# Designing an antibody Fv against a DsrE family protein

The target is a DsrE family protein from Sulfolobaceae.

Target sequence: MKYLISVLTDPTESRSNMAKVAHAILYAIELKKNGHEVLIYFDGGGIKAVENENLRKYIDLVVKEGLIYGACGYCASPSHIGGKEKIEKIGIRLIGNEDNHLGIAELVNEGYYPIIV

Starting Fv, with VH and VL each numbered sequentially: VH: EVQLVESGGDLVKPGGSLKLSCAASGFTERPNGMSWVRQTPDKRLEWVATIIGVGGSIYYPDTVKGRFTISRDNAKNTLYLQMSSLKSEDTAMYYCTRYDSDLGKVNDGMDYWGQGTSVTVSS VL: NIMMTQSPSSLAVSAGEKVTMNCKSSQSLDPMLEVLRDYAWYQQKPGQSPKLLIYWASKRYSGVPDRFTGSGSGTDFTLTISSVQTEDLAVYYCHQDFFFENNTFGGGTKLEIK

Computed backbone of the complex, before any changes:
């Protein structure tokens, strides 16, 4: 099976949100261990997970494991949420740019089942 | 073809410094995790350092923290280990390793190892 | 400080025999956190660099023969060679990785063929 975990939850808003993002990463690893193809997309407020100190080890783990599709480049641009340079430094590519928001439809068309967190 | 080639191993005195290099070829240009692992004369394996991403997160065990620095030059596709304050316990064969992180593929563990470069710390 | 205790330190068997090696980590994890620990086995033949055999406790790396089987959970896991071949002469190392800060190898098991 092919899964896309789209993380929109902003982990900086609450400890509950941070736990949700951490569990989304744990689910990605669990699914990979069970023989599934898994990609993670950080979108909307979820892009703040990438540089969050409390989630750093989780982010490093999924970068190491090759599970990252990317982070929203439109959302990460200076005119929106920001964080573009830090996201790239961590090793996560940007999907789209300041002028072009790219969602999940391309991956869904390739057979990825979306899970929104 | 994926290759890792280490260099820079030498004989040095205690307290000395040495810089190891690892030339990587045949890999994609995507960010990945790379590590140094050493094998001591008694054949034990010991993890030494890891760097994740394009100069992002860096990890060391307490045994080398503060004395060793891992770094990478992405333009040259080269990994470095700067060693200082060397001790006799640092005598080992030093291996460069990496994880292949192609999207959606299952490549786990340290699946690429170089041939190693020998470091001897002796009076 | 996670320690990996590997046993036996050495063994000798005849070709065709079954071999089991054991590895124990010093840290017990909550079952939910076990997903974060990557147990691996490495083979190092004389004069060669280590090669990955098993990752995620039980997954065979590409090209590894079916006679190699990894198993276990929690703190205890094993490598089994169902019918030892002469080319399996090597030292076998278990390894665990937990959040990069706890990256440790076992002391090794030397396998000799009589």
């Amino acid at each position: 099976m092919k899964y896309l975990i789209s993380v929109l939850t902003d982990p900086t808003e609450s400890r509950s949100n941070m736990a949700k993002v951490a569990h989304a990463i744990l689910y990605a690893i669990e699914l990979k261990k069970n023989g599934h193809e898994v990609l993670i997309y950080f979108d909307g407020g979820g892009i703040k997970a990438v540089e969050n100190e409390n989630l750093r080890k989780y982010i490093d783990l999924v970068v190491k494991e090759g599970l990252i599709y990317g982070a929203c480049g439109y959302c990460a641009s200076p005119s929106h949420i920001g964080g573009k340079e830090k996201i790239e430094k961590i090793g996560i590519r940007l999907i789209g740019n300041e002028d072009n928001h790219l969602g999940i439809a391309e991956l869904v068309n390739e057979g990825y089942y979306p899970i929104i967190v | 073809e994926v290759q890792l080639v280490e260099s820079g191993g030498d004989l040095v005195k205690p307290g000395g410094s040495l810089k190891l290099s690892c030339a990587a070829s045949g890999f994609t240009e995507r960010p990945n995790g790379m590590s140094w692992v050493r094998q001591t004369p008694d054949k034990r394996l010991e993890w030494v350092a890891t760097i994740i991403g394009v100069g992002g997160s860096i990890y060391y065990p307490d045994t080398v923290k503060g004395r060793f620095t891992i770094s990478r030059d992405n333009a040259k596709n080269t990994l470095y280990l700067q060693m200082s304050s060397l001790k006799s316990e640092d005598t080992a064969m030093y291996y460069c390793t990496r994880y292949d992180s192609d999207l959606g593929k299952v490549n786990d563990g340290m699946d690429y190892w170089g041939q190693g470069t020998s470091v001897t710390v002796s009076s | 400080n996670i320690m990996m205790t590997q046993s036996p330190s050495s063994l000798a068997v005849s070709a065709g025999e079954k071999v089991t090696m054991n590895c124990k980590s010093s840290q017990s994890l909550d079952p939910m956190l076990e997903v974060l620990r990557d147990y691996a086995w490495y083979q190092q033949k004389p004069g060669q660099s280590p090669k990955l055999l098993i990752y995620w406790a039980s997954k065979r790396y590409s090209g590894v023969p079916d006679r190699f089987t990894g198993s276990g959970s929690g703190t205890d896991f094993t490598l089994t060679i169902s019918s030892v071949q002469t080319e399996d002469l090597a030292v076998y190392y278990c390894h665990q990785d937990f959040f990069f800060e706890n990256n440790t190898f076992g002391g090794g098991t030397k396998l000799e063929i009589k």

All the structures and binding outcomes that follow come from computation, and none has been measured.

## 1. VH V106S

We begin in CDR-H3 with VH V106S, and the variant scores above the starting design. The valine packs against target K32, whereas serine only grazes it, and VH D108 loses its salt bridge to that lysine.

The gains come elsewhere. VH G104 forms a backbone hydrogen bond with target G66, VH Y59 packs against target K57, and VL L36 reaches target L61. Perhaps a small polar residue lets the loop settle more comfortably than a branched hydrophobic one does. We carry V106S forward.

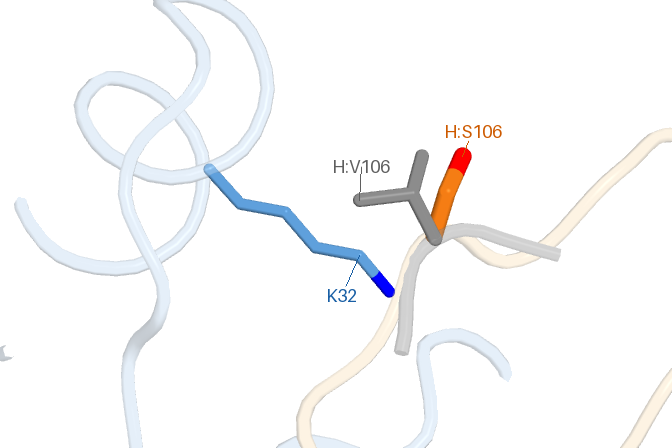
VH V106S beside target K32, with the old side chain in gray, the new one in orange and target residues in blue. Only one of the repeated predictions is pictured each time, with dashes for its possible hydrogen bonds; the text follows the consensus of the predictions, so the two can differ.

## 2. VH S57D and VL R37K

Next we pair VH S57D in CDR-H2 with VL R37K in CDR-L1. The result is a far poorer predicted binder than the parent sequence, and the model cannot place it reliably on the target.

In the parent sequence, VH S57 hydrogen bonds to target D60, while VL R37 just brushes target K33. Lysine keeps the arginine's charge, but aspartate would put one carboxylate against another. That makes S57D the likelier cause, although this pair cannot settle it. We keep neither mutation.

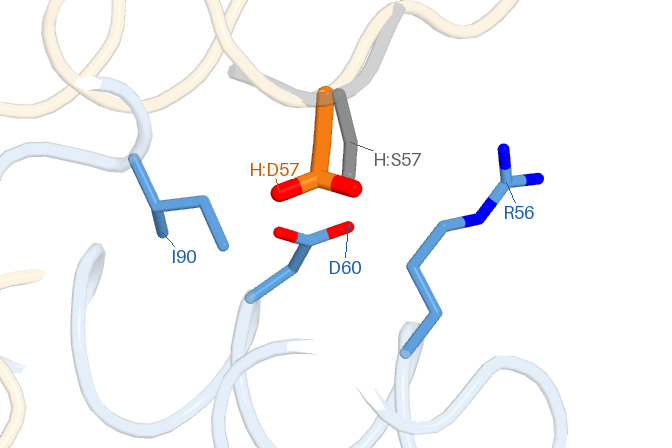
VH S57D overlaid on the parent sequence's pose, with target R56, D60 and I90.

## 3. VH I52N and VL M32L

With VH I52N in CDR-H2 and VL M32L in CDR-L1, the modelled interaction gets much weaker. VH I52 packs against target D60 and V63, and asparagine trades that for a hydrogen bond to D60. At VL 32, leucine packs against target L26 and Y27, where methionine only skims L26.

Other contacts shift too: VH Y59 stops packing on target D60, and VH L103 leaves target L39. The lost nonpolar contact may outweigh the new hydrogen bond, but we cannot apportion the effect between the mutations. Both are dropped.

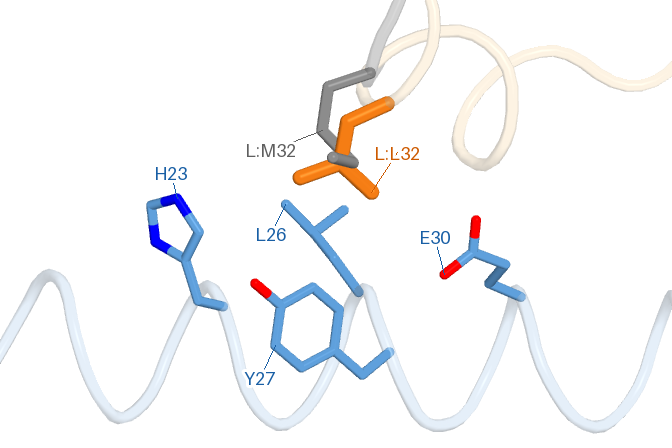
VL M32L with target H23, L26, Y27 and E30.

## 4. VH G109A and VL R37I

This variant combines VH G109A in CDR-H3 with VL R37I in CDR-L1, and it scores below the parent sequence. Neither glycine nor alanine at VH 109 holds a lasting contact with the target. VL I37 makes a backbone hydrogen bond to target K33, which the arginine hardly touches, and VH D108 recovers its salt bridge to target K32.

These contacts do not explain the decline. The cost could lie in loop shape, since glycine allows conformations that alanine resists. The parent sequence stays.

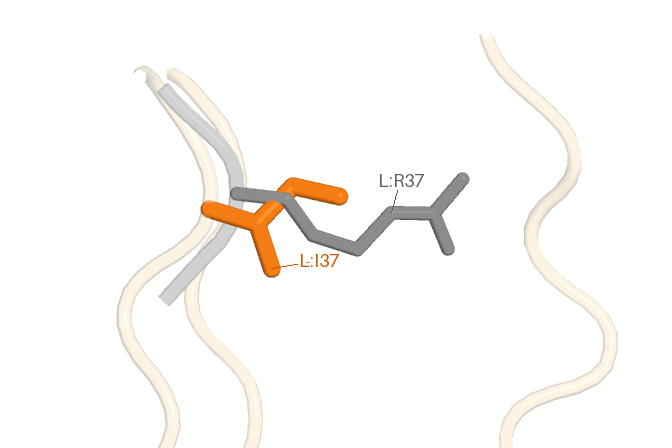
VL R37I, with no target residue near enough to be drawn.

## 5. VH G55R

VH G55R, in CDR-H2, gives a poorer predicted binder. The glycine lies lightly against target K89. Arginine reaches much farther, forming a salt bridge with target D60, hydrogen bonding to the backbone of target V50, and packing against target R56 and I90.

It also brings its positive charge close to that of R56, and VL L36 loses contact with target L61. Repulsion may offset the gains, or this loop may simply need glycine's flexibility. We keep the glycine.

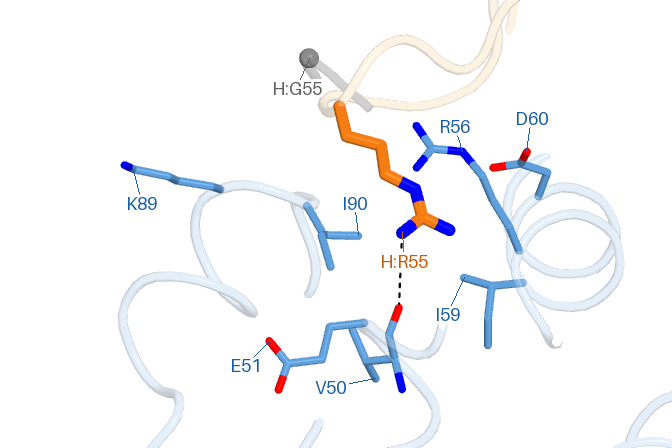
VH G55R among target residues including V50, R56, D60 and I90.

## 6. VH N32R and VL F100H

Now we take VH N32R in CDR-H1 together with VL F100H in CDR-L3. The variant scores far below the parent sequence and has no dependable pose.

Both original residues lie against the same target helix: VH N32 on V63 and K64, and VL F100 on D60, L61 and K64. Arginine would add bulk and positive charge beside a lysine, and histidine would make a hydrophobic contact more polar. Either could be responsible, and neither is retained.

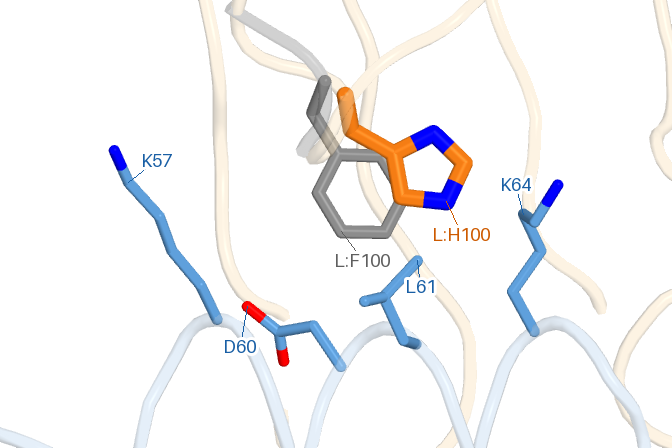
VL F100H overlaid on the parent sequence's pose, with target K57, D60, L61 and K64.

## 7. VH G55A

We return to CDR-H2 with VH G55A, and the modelled interaction gets weaker. Alanine turns the glycine's glancing contact with target K89 into packing and a backbone hydrogen bond, while VL L36 again leaves target L61.

So a small neutral side chain and a long charged one both add local contacts, and both fare worse. Repulsion cannot account for alanine. A shared explanation would be that the loop favors a backbone shape best suited to glycine, which stays in place.

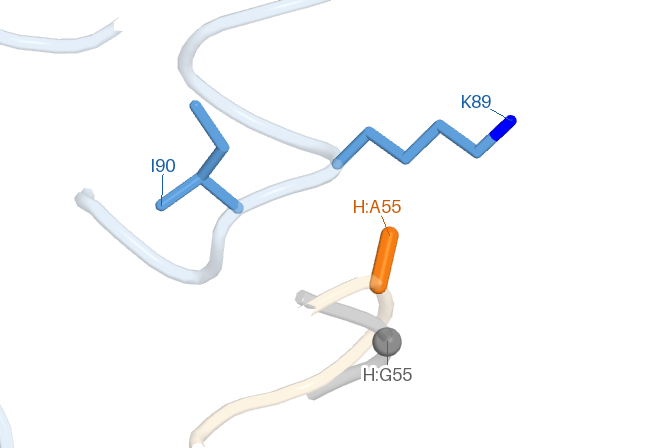
VH G55A beside target K89 and I90.

## 8. VH D102Q and VL F100L

Combining VH D102Q in CDR-H3 with VL F100L in CDR-L3 gives a better predicted binder. Glutamine, like the aspartate before it, only grazes target G66. Leucine preserves the phenylalanine's packing against target D60, L61 and K64, and VH I52 now reaches K64 as well.

Leucine may fit the helix more neatly, or removing a negative charge from CDR-H3 may help; we cannot separate the two. Notice that VL L36 loses target L61 here too, so that contact appears dispensable. Both mutations join the parent sequence.

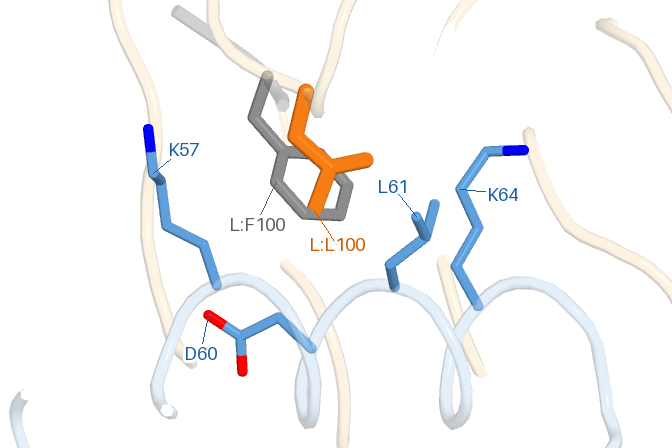
VL F100L with target K57, D60, L61 and K64.

## 9. VH Y59N

VH Y59N, in CDR-H2, scores far below the parent sequence. The tyrosine does two jobs, packing against target K57 and D60 and hydrogen bonding to D60. Asparagine keeps no stable contact with the target, and VL D38 also loses a salt bridge to target K33.

Asparagine can donate hydrogen bonds, but it probably lacks both the reach and the broad packing surface needed here. We retain the tyrosine.

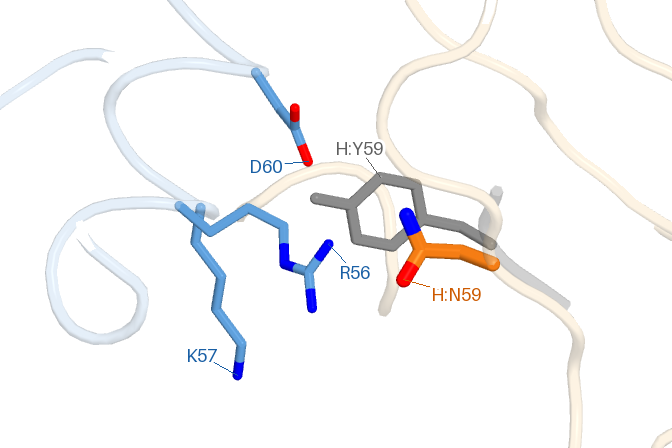
VH Y59N with target R56, K57 and D60.

## 10. VH S57D

Here VH S57D comes on its own, and the modelled interaction gets much weaker, again without a reliable pose. This mutation is therefore enough to do the damage, with no change at VL R37.

The serine hydroxyl can donate a hydrogen bond to target D60. A charged aspartate cannot, and would presumably repel it. Serine stays.

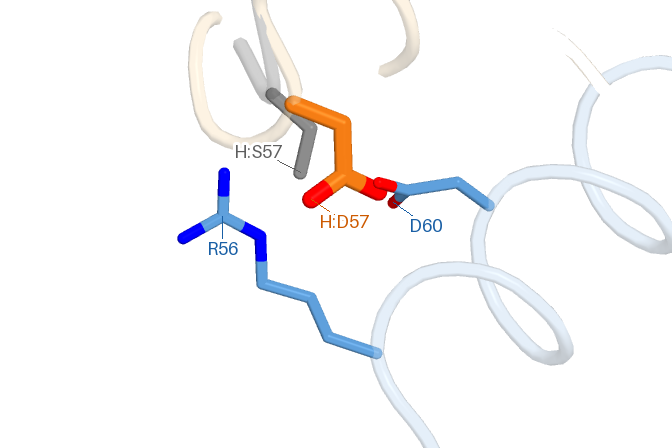
VH S57D overlaid on the parent sequence's pose, with target R56 and D60.

## 11. VH V54D and VH Y59D

Two CDR-H2 mutations, VH V54D and VH Y59D, together make a far poorer predicted binder. VH 54 gives up packing on target G91 for a backbone hydrogen bond with target K89. VH D59 forms salt bridges with target R56 and K57, but it sits near the like charge of target D60 and loses the tyrosine's packing and hydrogen bond.

Exposed salt bridges often gain little, because they compete with water. The result fits the need for tyrosine suggested by Y59N, though V54D may contribute. We discard both.

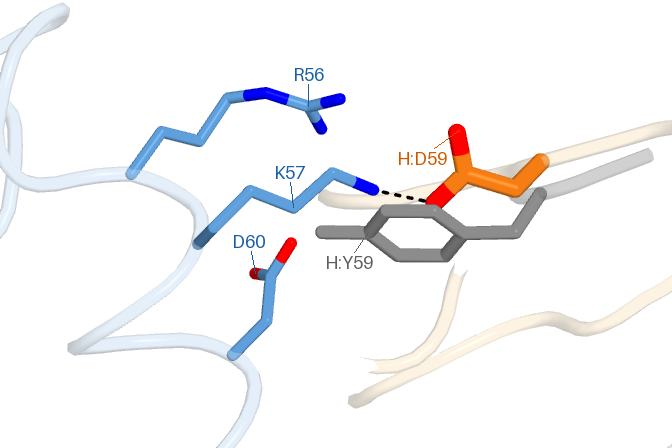
VH Y59D with target R56, K57 and D60.

## 12. VL L100Y

With VL L100Y in CDR-L3, the variant falls far below the parent sequence in score. Tyrosine packs against target D60, L61 and K64 just as leucine does, and adds hydrogen bonds to the backbone of D60 and L61, so the contacts alone do not explain the drop.

Phenylalanine was tolerated here, which points to the hydroxyl more than the ring. It may crowd the helix, or be costly to remove from water. We keep leucine.

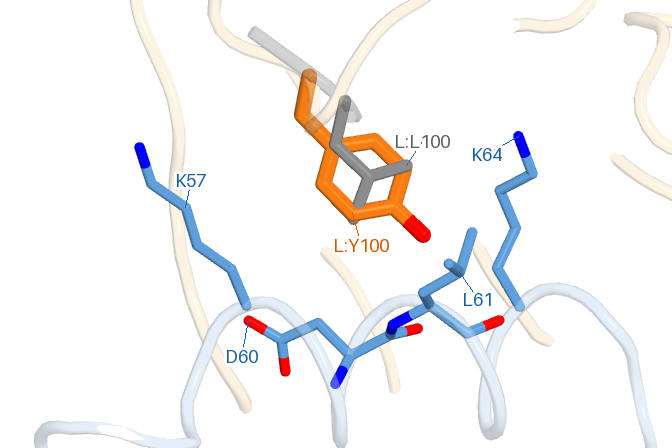
VL L100Y with target K57, D60, L61 and K64.

## 13. VH S101I

The modelled interaction gets much weaker with VH S101I in CDR-H3. Serine has no persistent target contact in this comparison, while isoleucine packs against target E65 and makes a backbone hydrogen bond with target K64.

Again, the contacts offer no clear cause. A bulky, branched hydrophobic residue might strain the loop or sit badly among these charged neighbors. The mutation is dropped.

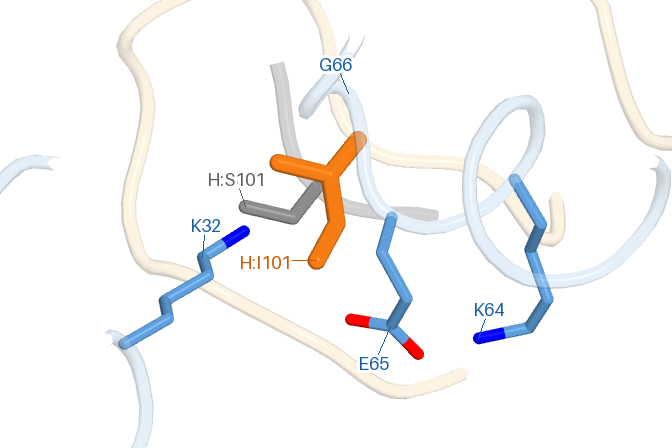
VH S101I with target K32, K64, E65 and G66.

## 14. VH N107D and VL E101D

VH N107D in CDR-H3 and VL E101D in CDR-L3 together score above the parent sequence. VH N107 has no settled target contact, and aspartate brings a negative charge just within reach of target K32. VL D101 keeps the glutamate's salt bridge to target K57, though not its packing.

Both aspartates face lysines, so charge complementarity may help, and the shorter VL side chain has less flexibility to lose on binding. Neither mutation can be credited alone, and both go forward.

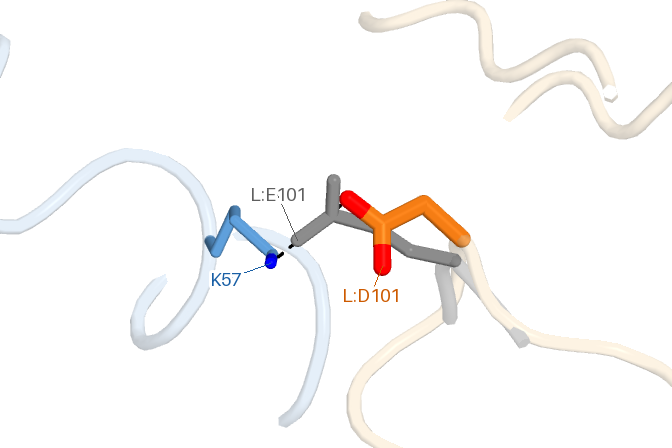
VL E101D beside target K57.

## 15. VH Y99M

VH Y99M, in CDR-H3, yields a better predicted binder. Methionine packs against target K64 as tyrosine does, but its surroundings rearrange. VH N32 hydrogen bonds to the backbone of K64, VH L103 packs against target I68, and VH G104 makes a backbone hydrogen bond with target V38.

In exchange, VH D100 stops packing on target K64, and VH S101 loses the hydrogen bonds to target K32 and K64 that it has in the current parent sequence. The slimmer, more flexible methionine plausibly lets the loop lie closer to the target's strand edge. We keep it.

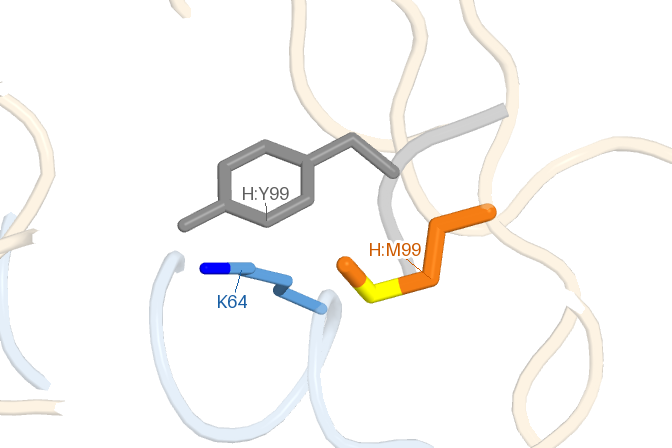
VH Y99M beside target K64.

## What this target wants from a binder

The best design carries VH Y99M, D102Q, V106S and N107D, with VL F100L and E101D. It scores far above the starting design, and its interface is modelled with confidence.

Final sequence: VH: EVQLVESGGDLVKPGGSLKLSCAASGFTERPNGMSWVRQTPDKRLEWVATIIGVGGSIYYPDTVKGRFTISRDNAKNTLYLQMSSLKSEDTAMYYCTRMDSQLGKSDDGMDYWGQGTSVTVSS VL: NIMMTQSPSSLAVSAGEKVTMNCKSSQSLDPMLEVLRDYAWYQQKPGQSPKLLIYWASKRYSGVPDRFTGSGSGTDFTLTISSVQTEDLAVYYCHQDFFLDNNTFGGGTKLEIK

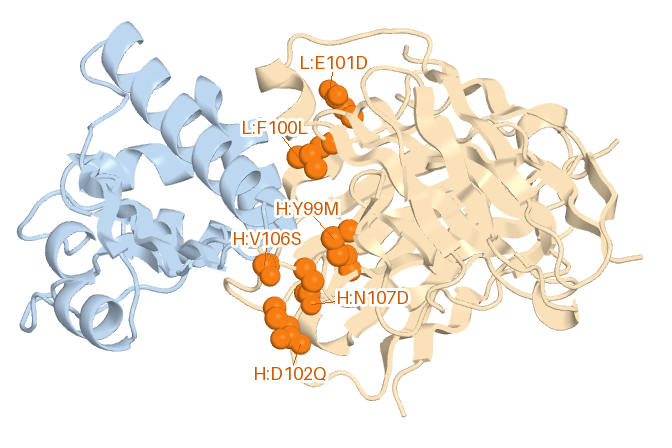
The final complex, with the target in pale blue, the Fv in pale orange and the side chains that differ from the start as orange spheres.

The predictions favor a close fit around the target helix running from R56 to E65. Target D60 wants neutral hydrogen bond donors, supplied by VH S57 and Y59, with the tyrosine ring packing alongside. Nonpolar side chains cover the rest: VH I52 on target V63, VH M99 on target K64, and VL F99 and L100 on target L61. Acidic VL D101 and D97 pair with target K57 and K64, respectively.

Beyond that helix, CDR-L1 lays hydrophobic residues against target L26, Y27 and I29. CDR-H3 packs VH L103 against target L39 and I68 and bonds through the backbone of VH G104. The predictions favor serine at VH 101 and 106, and glycine at VH 55.

They disfavor acidic residues facing target D60, short side chains at VH 59, and tyrosine at VL 100. Added hydrogen bonds and salt bridges often accompany a poorer predicted binder here, so the changes most favored are modest ones that preserve the grip on this helix.